The target is an HPF/RaiA family ribosome-associated protein from the DPANN group.

Target sequence: MTIQLGDRIQLNNFNGLEPGELTILKKVIGNNANHFQDFTKLHLTLKEVHKTEKSQKYQIDAQLEIADKHYEAESTNFNLFFAINEVMDRLKSQIKE

Starting nanobody, numbered sequentially along the chain: EVQLLESGGGEVQPGGSLRLSCAASGFLFDESLLSWYRQAPGKQREWVSTIIIENLTIYAESVKGRFTISRDNAKNTLYLQMSSLRAEDTAVYYCAKNRAYRIFRPEYVSSWGQGTLVTVKP

The predicted pose of the binder on its target:
Amino acid sequence: MTIQLGDRIQLNNFNGLEPGELTILKKVIGNNANHFQDFTKLHLTLKEVHKTEKSQKYQIDAQLEIADKHYEAESTNFNLFFAINEVMDRLKSQIKE
Amino acid sequence: EVQLLESGGGEVQPGGSLRLSCAASGFLFDESLLSWYRQAPGKQREWVSTIIIENLTIYAESVKGRFTISRDNAKNTLYLQMSSLRAEDTAVYYCAKNRAYRIFRPEYVSSWGQGTLVTVKP
């Protein structure tokens, strides 16, 4: 299931978030995406990984397009919002290289 | 084992201030969703505030502008600074570790503290 945040940002498999949680997610993503000048596509995919009886981790796979260049990164964390922040930071680092 | 221990509750006059503390252990404090909830007598436990990541904090509308959530990662301690207290703020306040990305509803809490009582006298 896909959620669109405007024309350029797509979220895949985030359908488990409630409206209030989605609002927070939009804020986290929007703050980070402001650093990607002239991007055409940002796709974030949520996966649940490393499941145990009492916990699971969240993997975020990111695909970013700026002009004709493609960037990919991933991050895994128990905290979904931290995983998003980390993956966005990894994309920012790749662009500066 | 996750442990959460609140302190700092007490009696205060209307308009007064209190600072609640929550000593935490047994989990990755720096990377956890941490919240305060409260339960007034005869009412259901309600969400008060959450610290999501480092400097991203959110508040229930009823406490916005009066309460500040913060944390000290070196001491593994969560705080709630309360000011301009009102009679309706009287409740047992609970420190909580939320499950994953789940916020607001008490059933999304994976671990609760035992609570600390705040009483705002008329």

All structures and shifts in binding described here come from computation, not from experiment.

## Mutant 1

The binder's I52, in CDR2, rests against target I24 and F81, while its L28, in CDR1, has no lasting contact. What happens with L28→E and I52→R?

The mutant ranks far lower than the start, which remains the working design, and it has no reliable predicted placement on the target. A long, charged arginine probably suits this hydrophobic patch poorly, though the new glutamate may also contribute.

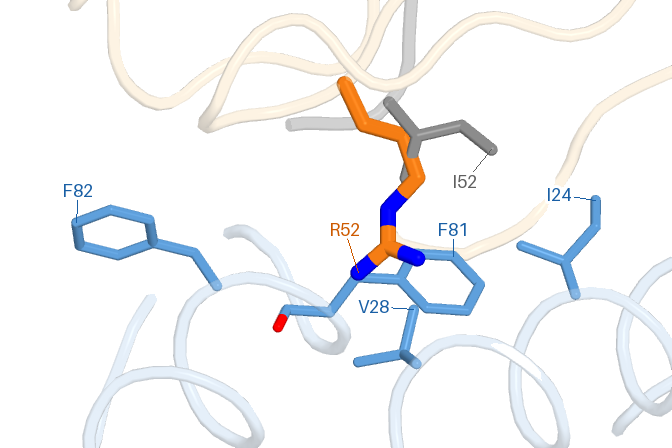
I52→R laid onto the earlier design's pose, with the old side chain gray, the new one orange, and target I24, V28, F81 and F82 blue. Throughout, dashed lines are the polar contacts of just the one model drawn; some don't hold up in repeat predictions, and the text doesn't count them.

## Mutant 2

In the binder's CDR3, R105 forms a salt bridge with target E18. How does R105→G compare?

It ranks lower, and the arrangement of the complex becomes uncertain. Glycine has no side chain to pair with E18 and makes a loop more flexible, and either effect could account for the drop.

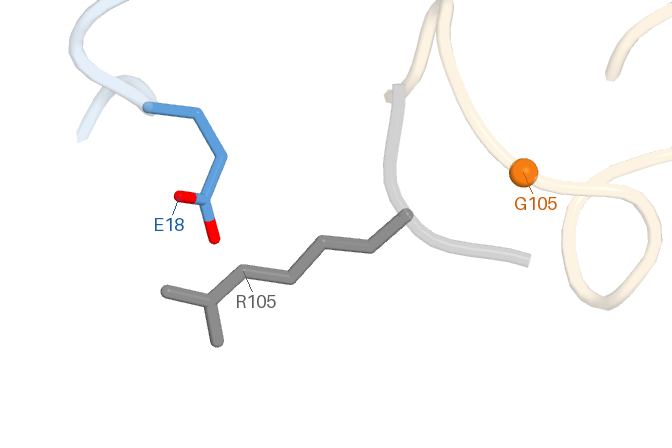
R105→G beside target E18.

## Mutant 3

Binder Y101, also in CDR3, lies among target L17, E21, Y58, L80 and F81. What does Y101→R do?

The rank is essentially unchanged, so the working design keeps tyrosine. Arginine lies against target E21, L80 and F81, forms a salt bridge with E21 and hydrogen-bonds to the backbone of G16. Binder I53 also reaches target N85. The new polar interactions plausibly make up for the lost ring.

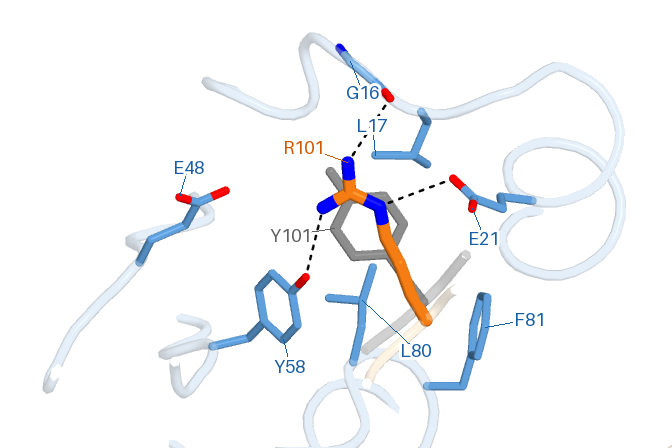
Y101→R among target G16, L17, E21, E48, Y58, L80 and F81.

## Mutant 4

The binder's I53, in CDR2, leans on target F81 and F82. Its R102, in CDR3, makes a salt bridge with target E21 and a hydrogen bond to the backbone of G16. Where do I53→L and R102→G place the design?

They rank it lower, with no dependable model of the complex. Removing a positive charge beside an acidic residue seems a likelier cause than exchanging similar hydrophobic side chains, but this pair cannot separate them.

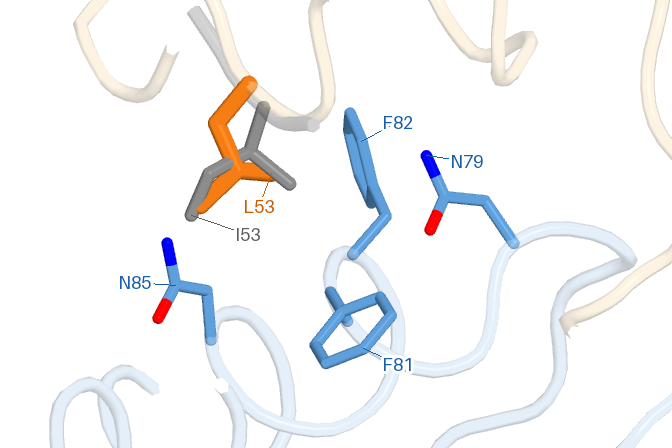
I53→L near target N79, F81, F82 and N85.

## Mutant 5

Binder E31, in CDR1, hydrogen-bonds to target N77, makes a backbone hydrogen bond to N79 and touches F82. Binder I52 meets target I24 and F81. What follows from E31→D with I52→T?

This mutant ranks far lower, and how it would sit on the target is unclear. Aspartate may be too short to reach N77, while threonine brings a hydroxyl to a nonpolar surface. Either or both could be responsible.

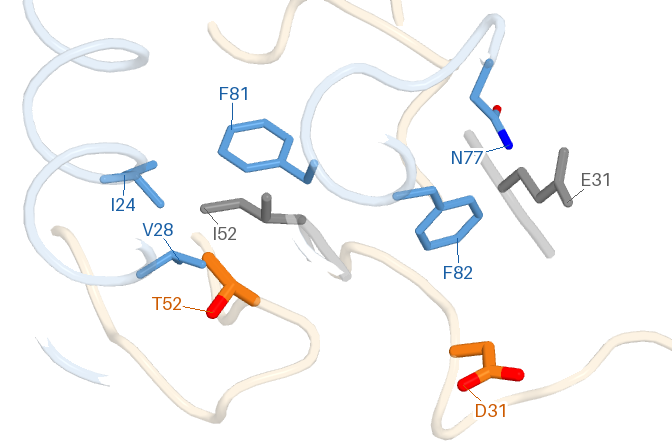
I52→T and E31→D with target I24, V28, N77, F81 and F82.

## Mutant 6

The binder's S32, in CDR1, only grazes target N79, and its A100, in CDR3, sits against target Y58. How do S32→Y and A100→G fare?

The pair ranks far higher and becomes the working design. Y32 lies against target F78, while G100 just brushes Y58 and F78. Binder L33 gains contact with target N79, although binder E31 loses its backbone bond to N79 and its contact with F82. The new aromatic pairing is a plausible source of the gain, and glycine may help by making room, but neither change is tested alone.

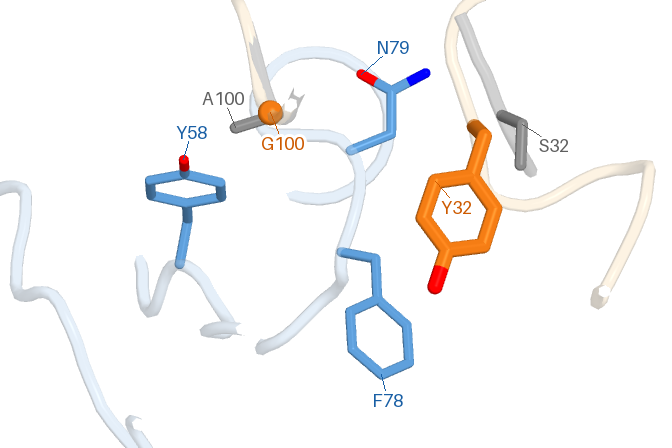
A100→G and S32→Y with target Y58, F78 and N79.

## Mutant 7

Binder L33, in CDR1, now touches target N79 and F81, and binder Y101 nestles among target G16, L17, E21, Y58, L80 and F81. What is the effect of L33→A with Y101→L?

The result ranks far lower than the working design and yields no trustworthy binding geometry. Both side chains shrink, which could leave gaps around target F81 even though both replacements are hydrophobic.

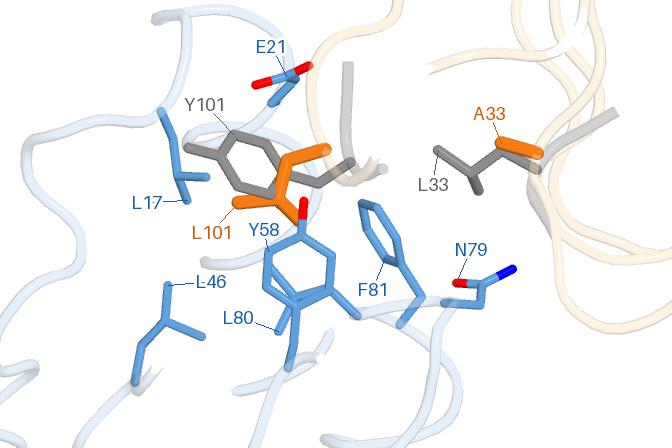
Y101→L and L33→A amid target L17, E21, Y58, N79, L80 and F81.

## Mutant 8

The binder's D30, in CDR1, lightly brushes target F82, while its I53 contacts target V28, F81 and F82. Where does a mutant with D30→S and I53→L stand?

It ranks higher, and both changes are carried forward. S30 has no persistent contact, L53 keeps F81 and F82 but leaves V28, and binder F104 loses its contact with target I24. These contacts do not explain the gain. Since leucine is acceptable at 53 here, R102→G looks more likely to have caused the drop in mutant 4.

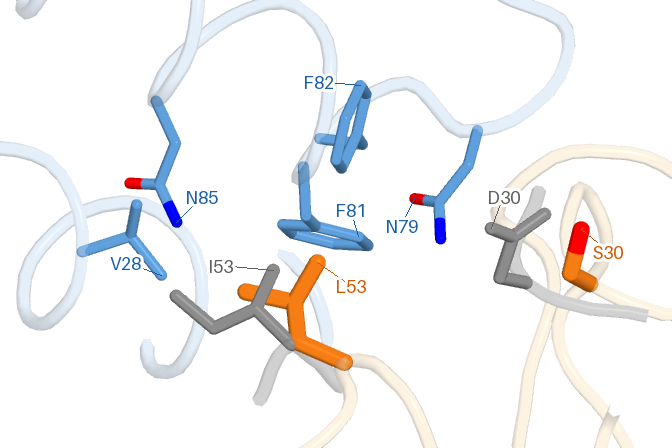
I53→L and D30→S near target V28, N79, F81, F82 and N85.

## Mutant 9

Binder I52 touches target I24 and F81 and now makes a backbone hydrogen bond to N79. In CDR3, binder I103 makes a backbone hydrogen bond to target E21. What comes of I52→L and I103→L?

The mutant ranks far lower. Both leucines keep those interactions, and L103 also presses against E21. Elsewhere, however, binder R102 loses its salt bridge with E21, and binder Y108 stops resting on target E18. Moving the branch point of a side chain may be enough to disturb CDR3 at this acidic patch, though which change does so is unresolved.

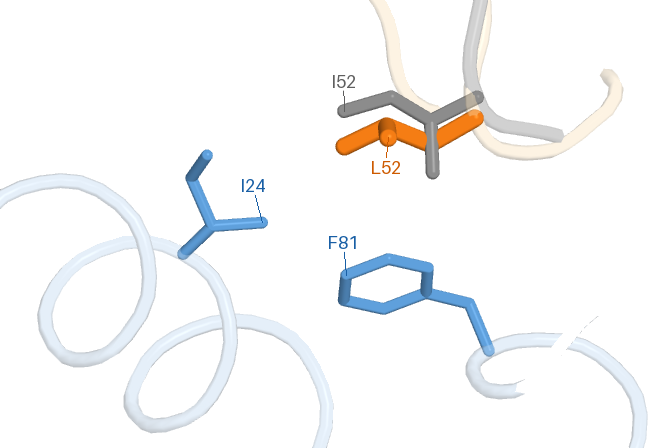
I52→L beside target I24 and F81.

## Mutant 10

The working design still has I52 against target I24 and F81, with its backbone bond to N79. How does I52→V do on its own?

Valine ranks higher and joins the working design. It retains the bond to N79 and the contact with F81 but no longer reaches I24. It keeps isoleucine's branching next to the backbone with one carbon fewer, so it may fit a tight space more comfortably.

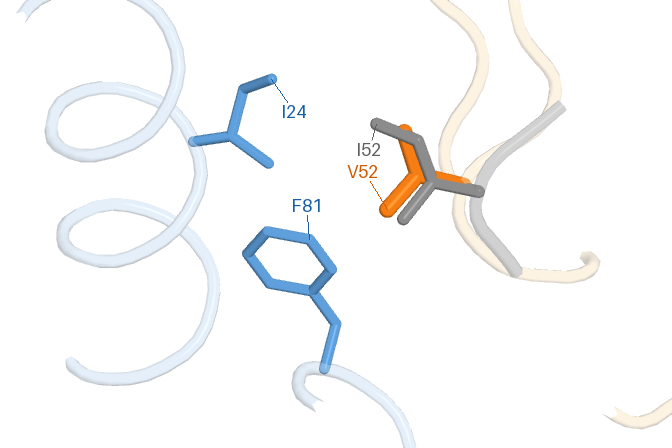
I52→V beside target I24 and F81.

## Mutant 11

Binder Y101 contacts target G16, L17, E21, Y58, L80 and F81, and binder R102 now forms salt bridges with target E18 and E21. What happens when Y101→R is combined with R102→G?

The combination ranks far lower. R101 pairs with E21, bonds to the G16 backbone and touches L17 and Y58, but not L80 or F81. G102 makes a backbone hydrogen bond to E21, while binder I103 loses its own and meets target F81. Y101→R alone is neutral in the starting design, which suggests that arginine at 101 cannot stand in for arginine at 102.

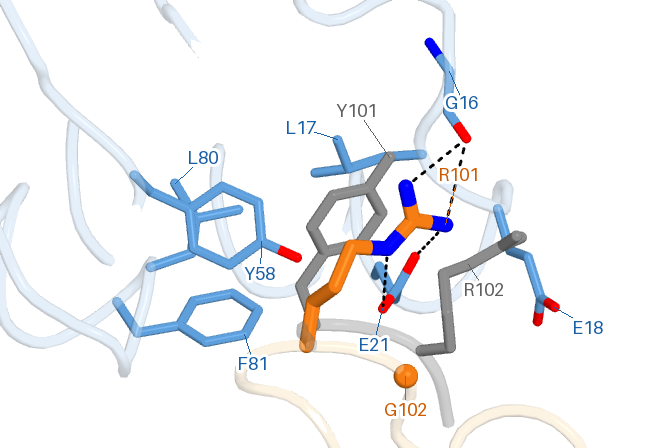
Y101→R and R102→G among target G16, L17, E18, E21, Y58, L80 and F81.

## Mutant 12

The binder's L28 skims target F78, and its L33 lies against target N79 and F81. How do L28→I and L33→T compare with the working design?

They rank far lower, and the prediction settles on no clear complex. L33 has the larger part in the interface, so the smaller, more polar threonine is the main suspect, although an effect at 28 cannot be excluded.

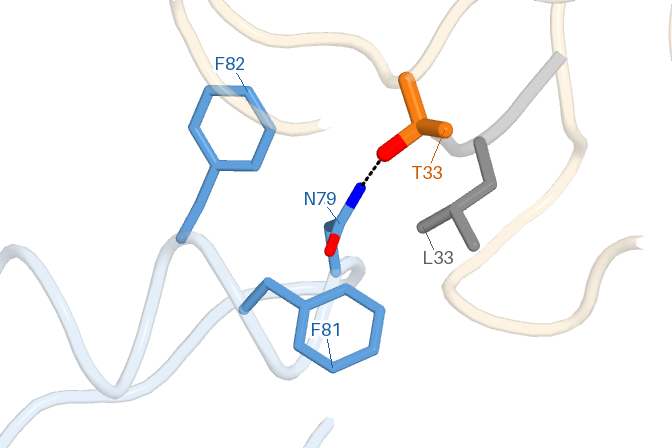
L33→T near target N79, F81 and F82.

## Mutant 13

Binder V52 touches target F81 and makes a backbone bond to N79, while binder G100 has only slight contact with target Y58. What do V52→I and G100→H bring?

This mutant ranks far lower. I52 regains I24 but loses the bond to N79, and H100 merely grazes target K54 and Y58. Binder L53 reaches target N85, but binder E31 and Y32 both come away from target F78. Mutant 10 already places isoleucine below valine, and a bulky histidine may add to the cost by displacing CDR1 from F78.

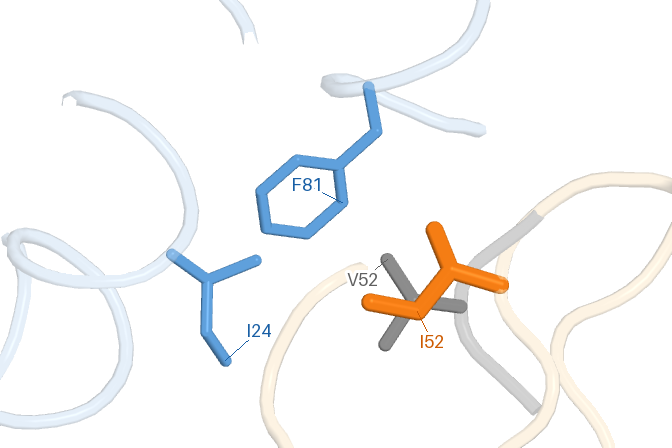
V52→I beside target I24 and F81.

## Mutant 14

The binder's L33 meets target N79 and F81, and its Y101 spans the target surface from L17 and E21 to Y58 and F81. Where do L33→F and Y101→L leave the design?

It ranks far lower, without a credible docked structure. Moving an aromatic ring from one position to the other may crowd the space at 33 while underfilling the one at 101.

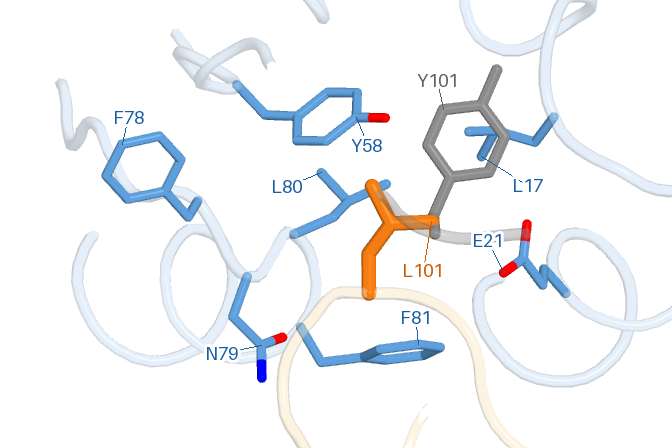
Y101→L among target L17, E21, Y58, F78, N79, L80 and F81.

## Mutant 15

Binder R102 lies along target E18 and pairs its charge with E18 and E21. What does R102→S do alone?

Serine ranks lower and hardly reaches E21. Binder Y101 loses contact with target E21 and F81, and binder Y108 loses its hydrogen bond to E18. In return, binder G100 gains a backbone hydrogen bond with target L80, and binder I103 settles against target E21 and I24. These gains apparently cannot replace a long, positive side chain between the glutamates.

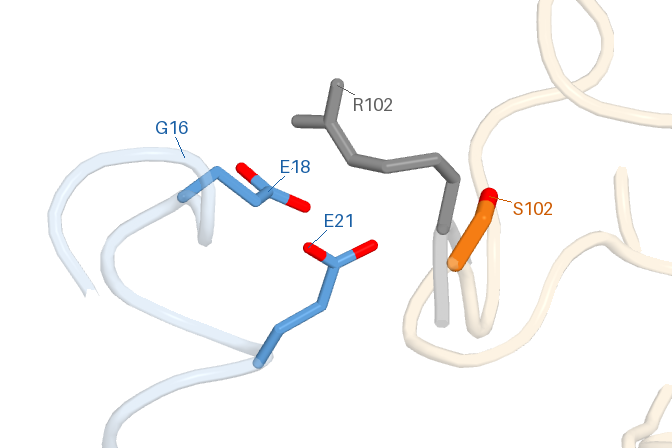
R102→S with target G16, E18 and E21.

## Mutant 16

Binder L33 and Y101 share target F81, with L33 also touching target N79 and Y101 reaching across to target L17 and E21. How does L33→S with Y101→M rank?

It comes out far lower, and its position on the target is unresolved. Serine gives up most of leucine's nonpolar surface, and methionine lacks tyrosine's flat ring and hydroxyl, so either could loosen the fit around F81.

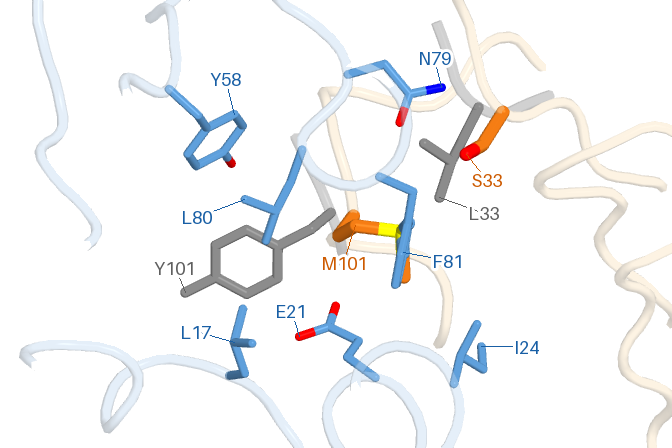
Y101→M and L33→S amid target L17, E21, I24, Y58, N79, L80 and F81.

## Mutant 17

The binder's L56, in CDR2, lies at the fringe of target I24, K27 and V28, and its G100 just brushes target Y58. What results from L56→Y and G100→I?

The mutant ranks far lower, with no convincing fit to examine. Both changes add bulk, and light contact need not mean spare room. Crowding at 100 would agree with mutant 13, but tyrosine at 56 could also obstruct the target helix.

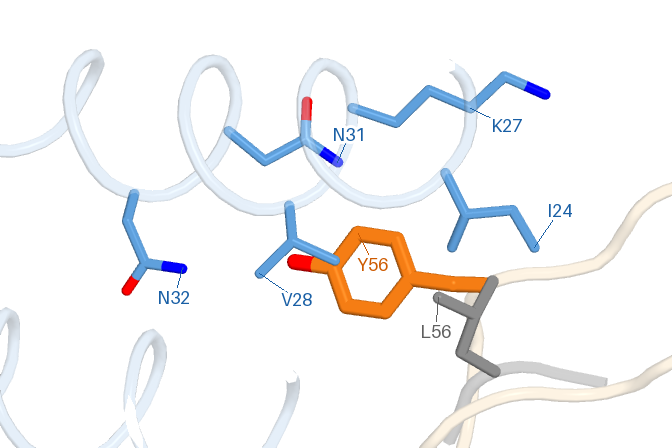
L56→Y near target I24, K27, V28, N31 and N32.

## Mutant 18

Binder L56 makes only glancing contact with target I24, K27 and V28, while binder Y101 touches target G16, L17, E21, Y58, L80 and F81. What about L56→E with Y101→F?

Together they rank far lower, and the modelled complex is too uncertain to interpret. Phenylalanine keeps the ring but drops a hydroxyl that may suit the site's polar edge. Glutamate could pair with target K27, yet it also puts a charge near I24 and V28. The cost cannot be assigned to either change alone.

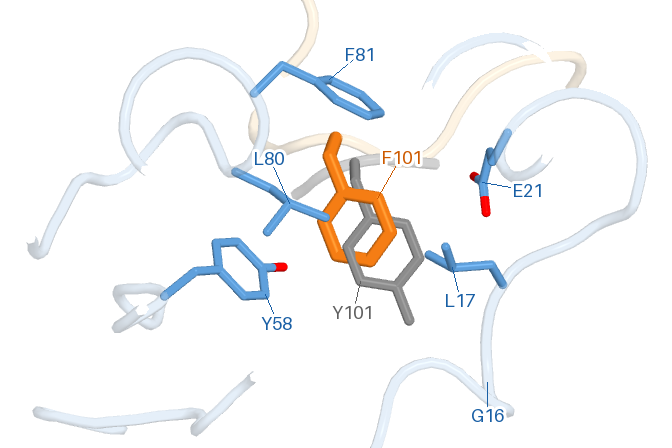
Y101→F among target G16, L17, E21, Y58, L80 and F81.

## What the target wants

The best design overall is mutant 10, which carries D30→S, S32→Y, I52→V, I53→L and A100→G. It ranks far higher than the start, and its interface is predicted with confidence.

Final sequence: EVQLLESGGGEVQPGGSLRLSCAASGFLFSEYLLSWYRQAPGKQREWVSTIVLENLTIYAESVKGRFTISRDNAKNTLYLQMSSLRAEDTAVYYCAKNRGYRIFRPEYVSSWGQGTLVTVKP

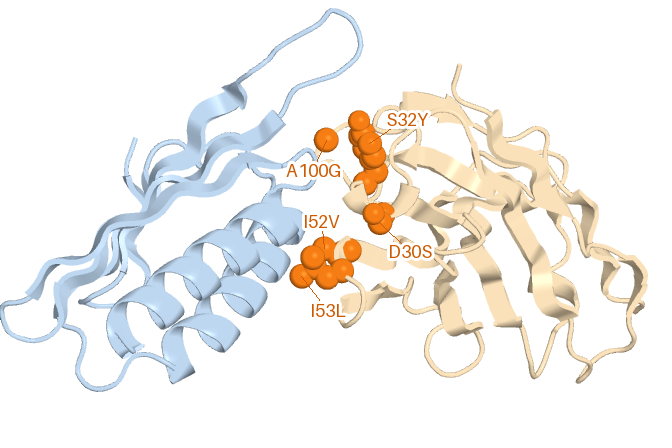
The whole final complex, with the target pale blue, the binder pale orange and the side chains that differ from the start as orange spheres.

The predictions favor a closely fitted hydrophobic surface over target F81 and F82, supplied by binder L33, V52 and L53. Size matters here, as valine outranks isoleucine at 52 despite touching less. Alongside, the favored designs set aromatic Y32 against target F78 and have glycine at 100, changes whose benefit is seen only as a pair. Binder E31 and V52 hold target N79 through backbone hydrogen bonds, and binder I58 and F104 cover target I24.

At target E18 and E21, the predictions favor long, positive side chains. Replacing either binder R102 or R105 alone with a small residue lowers the rank, and binder Y108 and the I103 backbone add hydrogen bonds to the same patch. Between the acidic and hydrophobic regions, binder position 101 appears to suit a large side chain with a polar tip, either tyrosine or, in the starting design, arginine.

The predictions argue against removing those arginines at 102 and 105. With less certainty, because the evidence comes from paired changes, they also disfavor replacing binder L33 or L56, putting a polar, charged or differently branched residue at 52, adding bulk at 100, and making 101 purely nonpolar.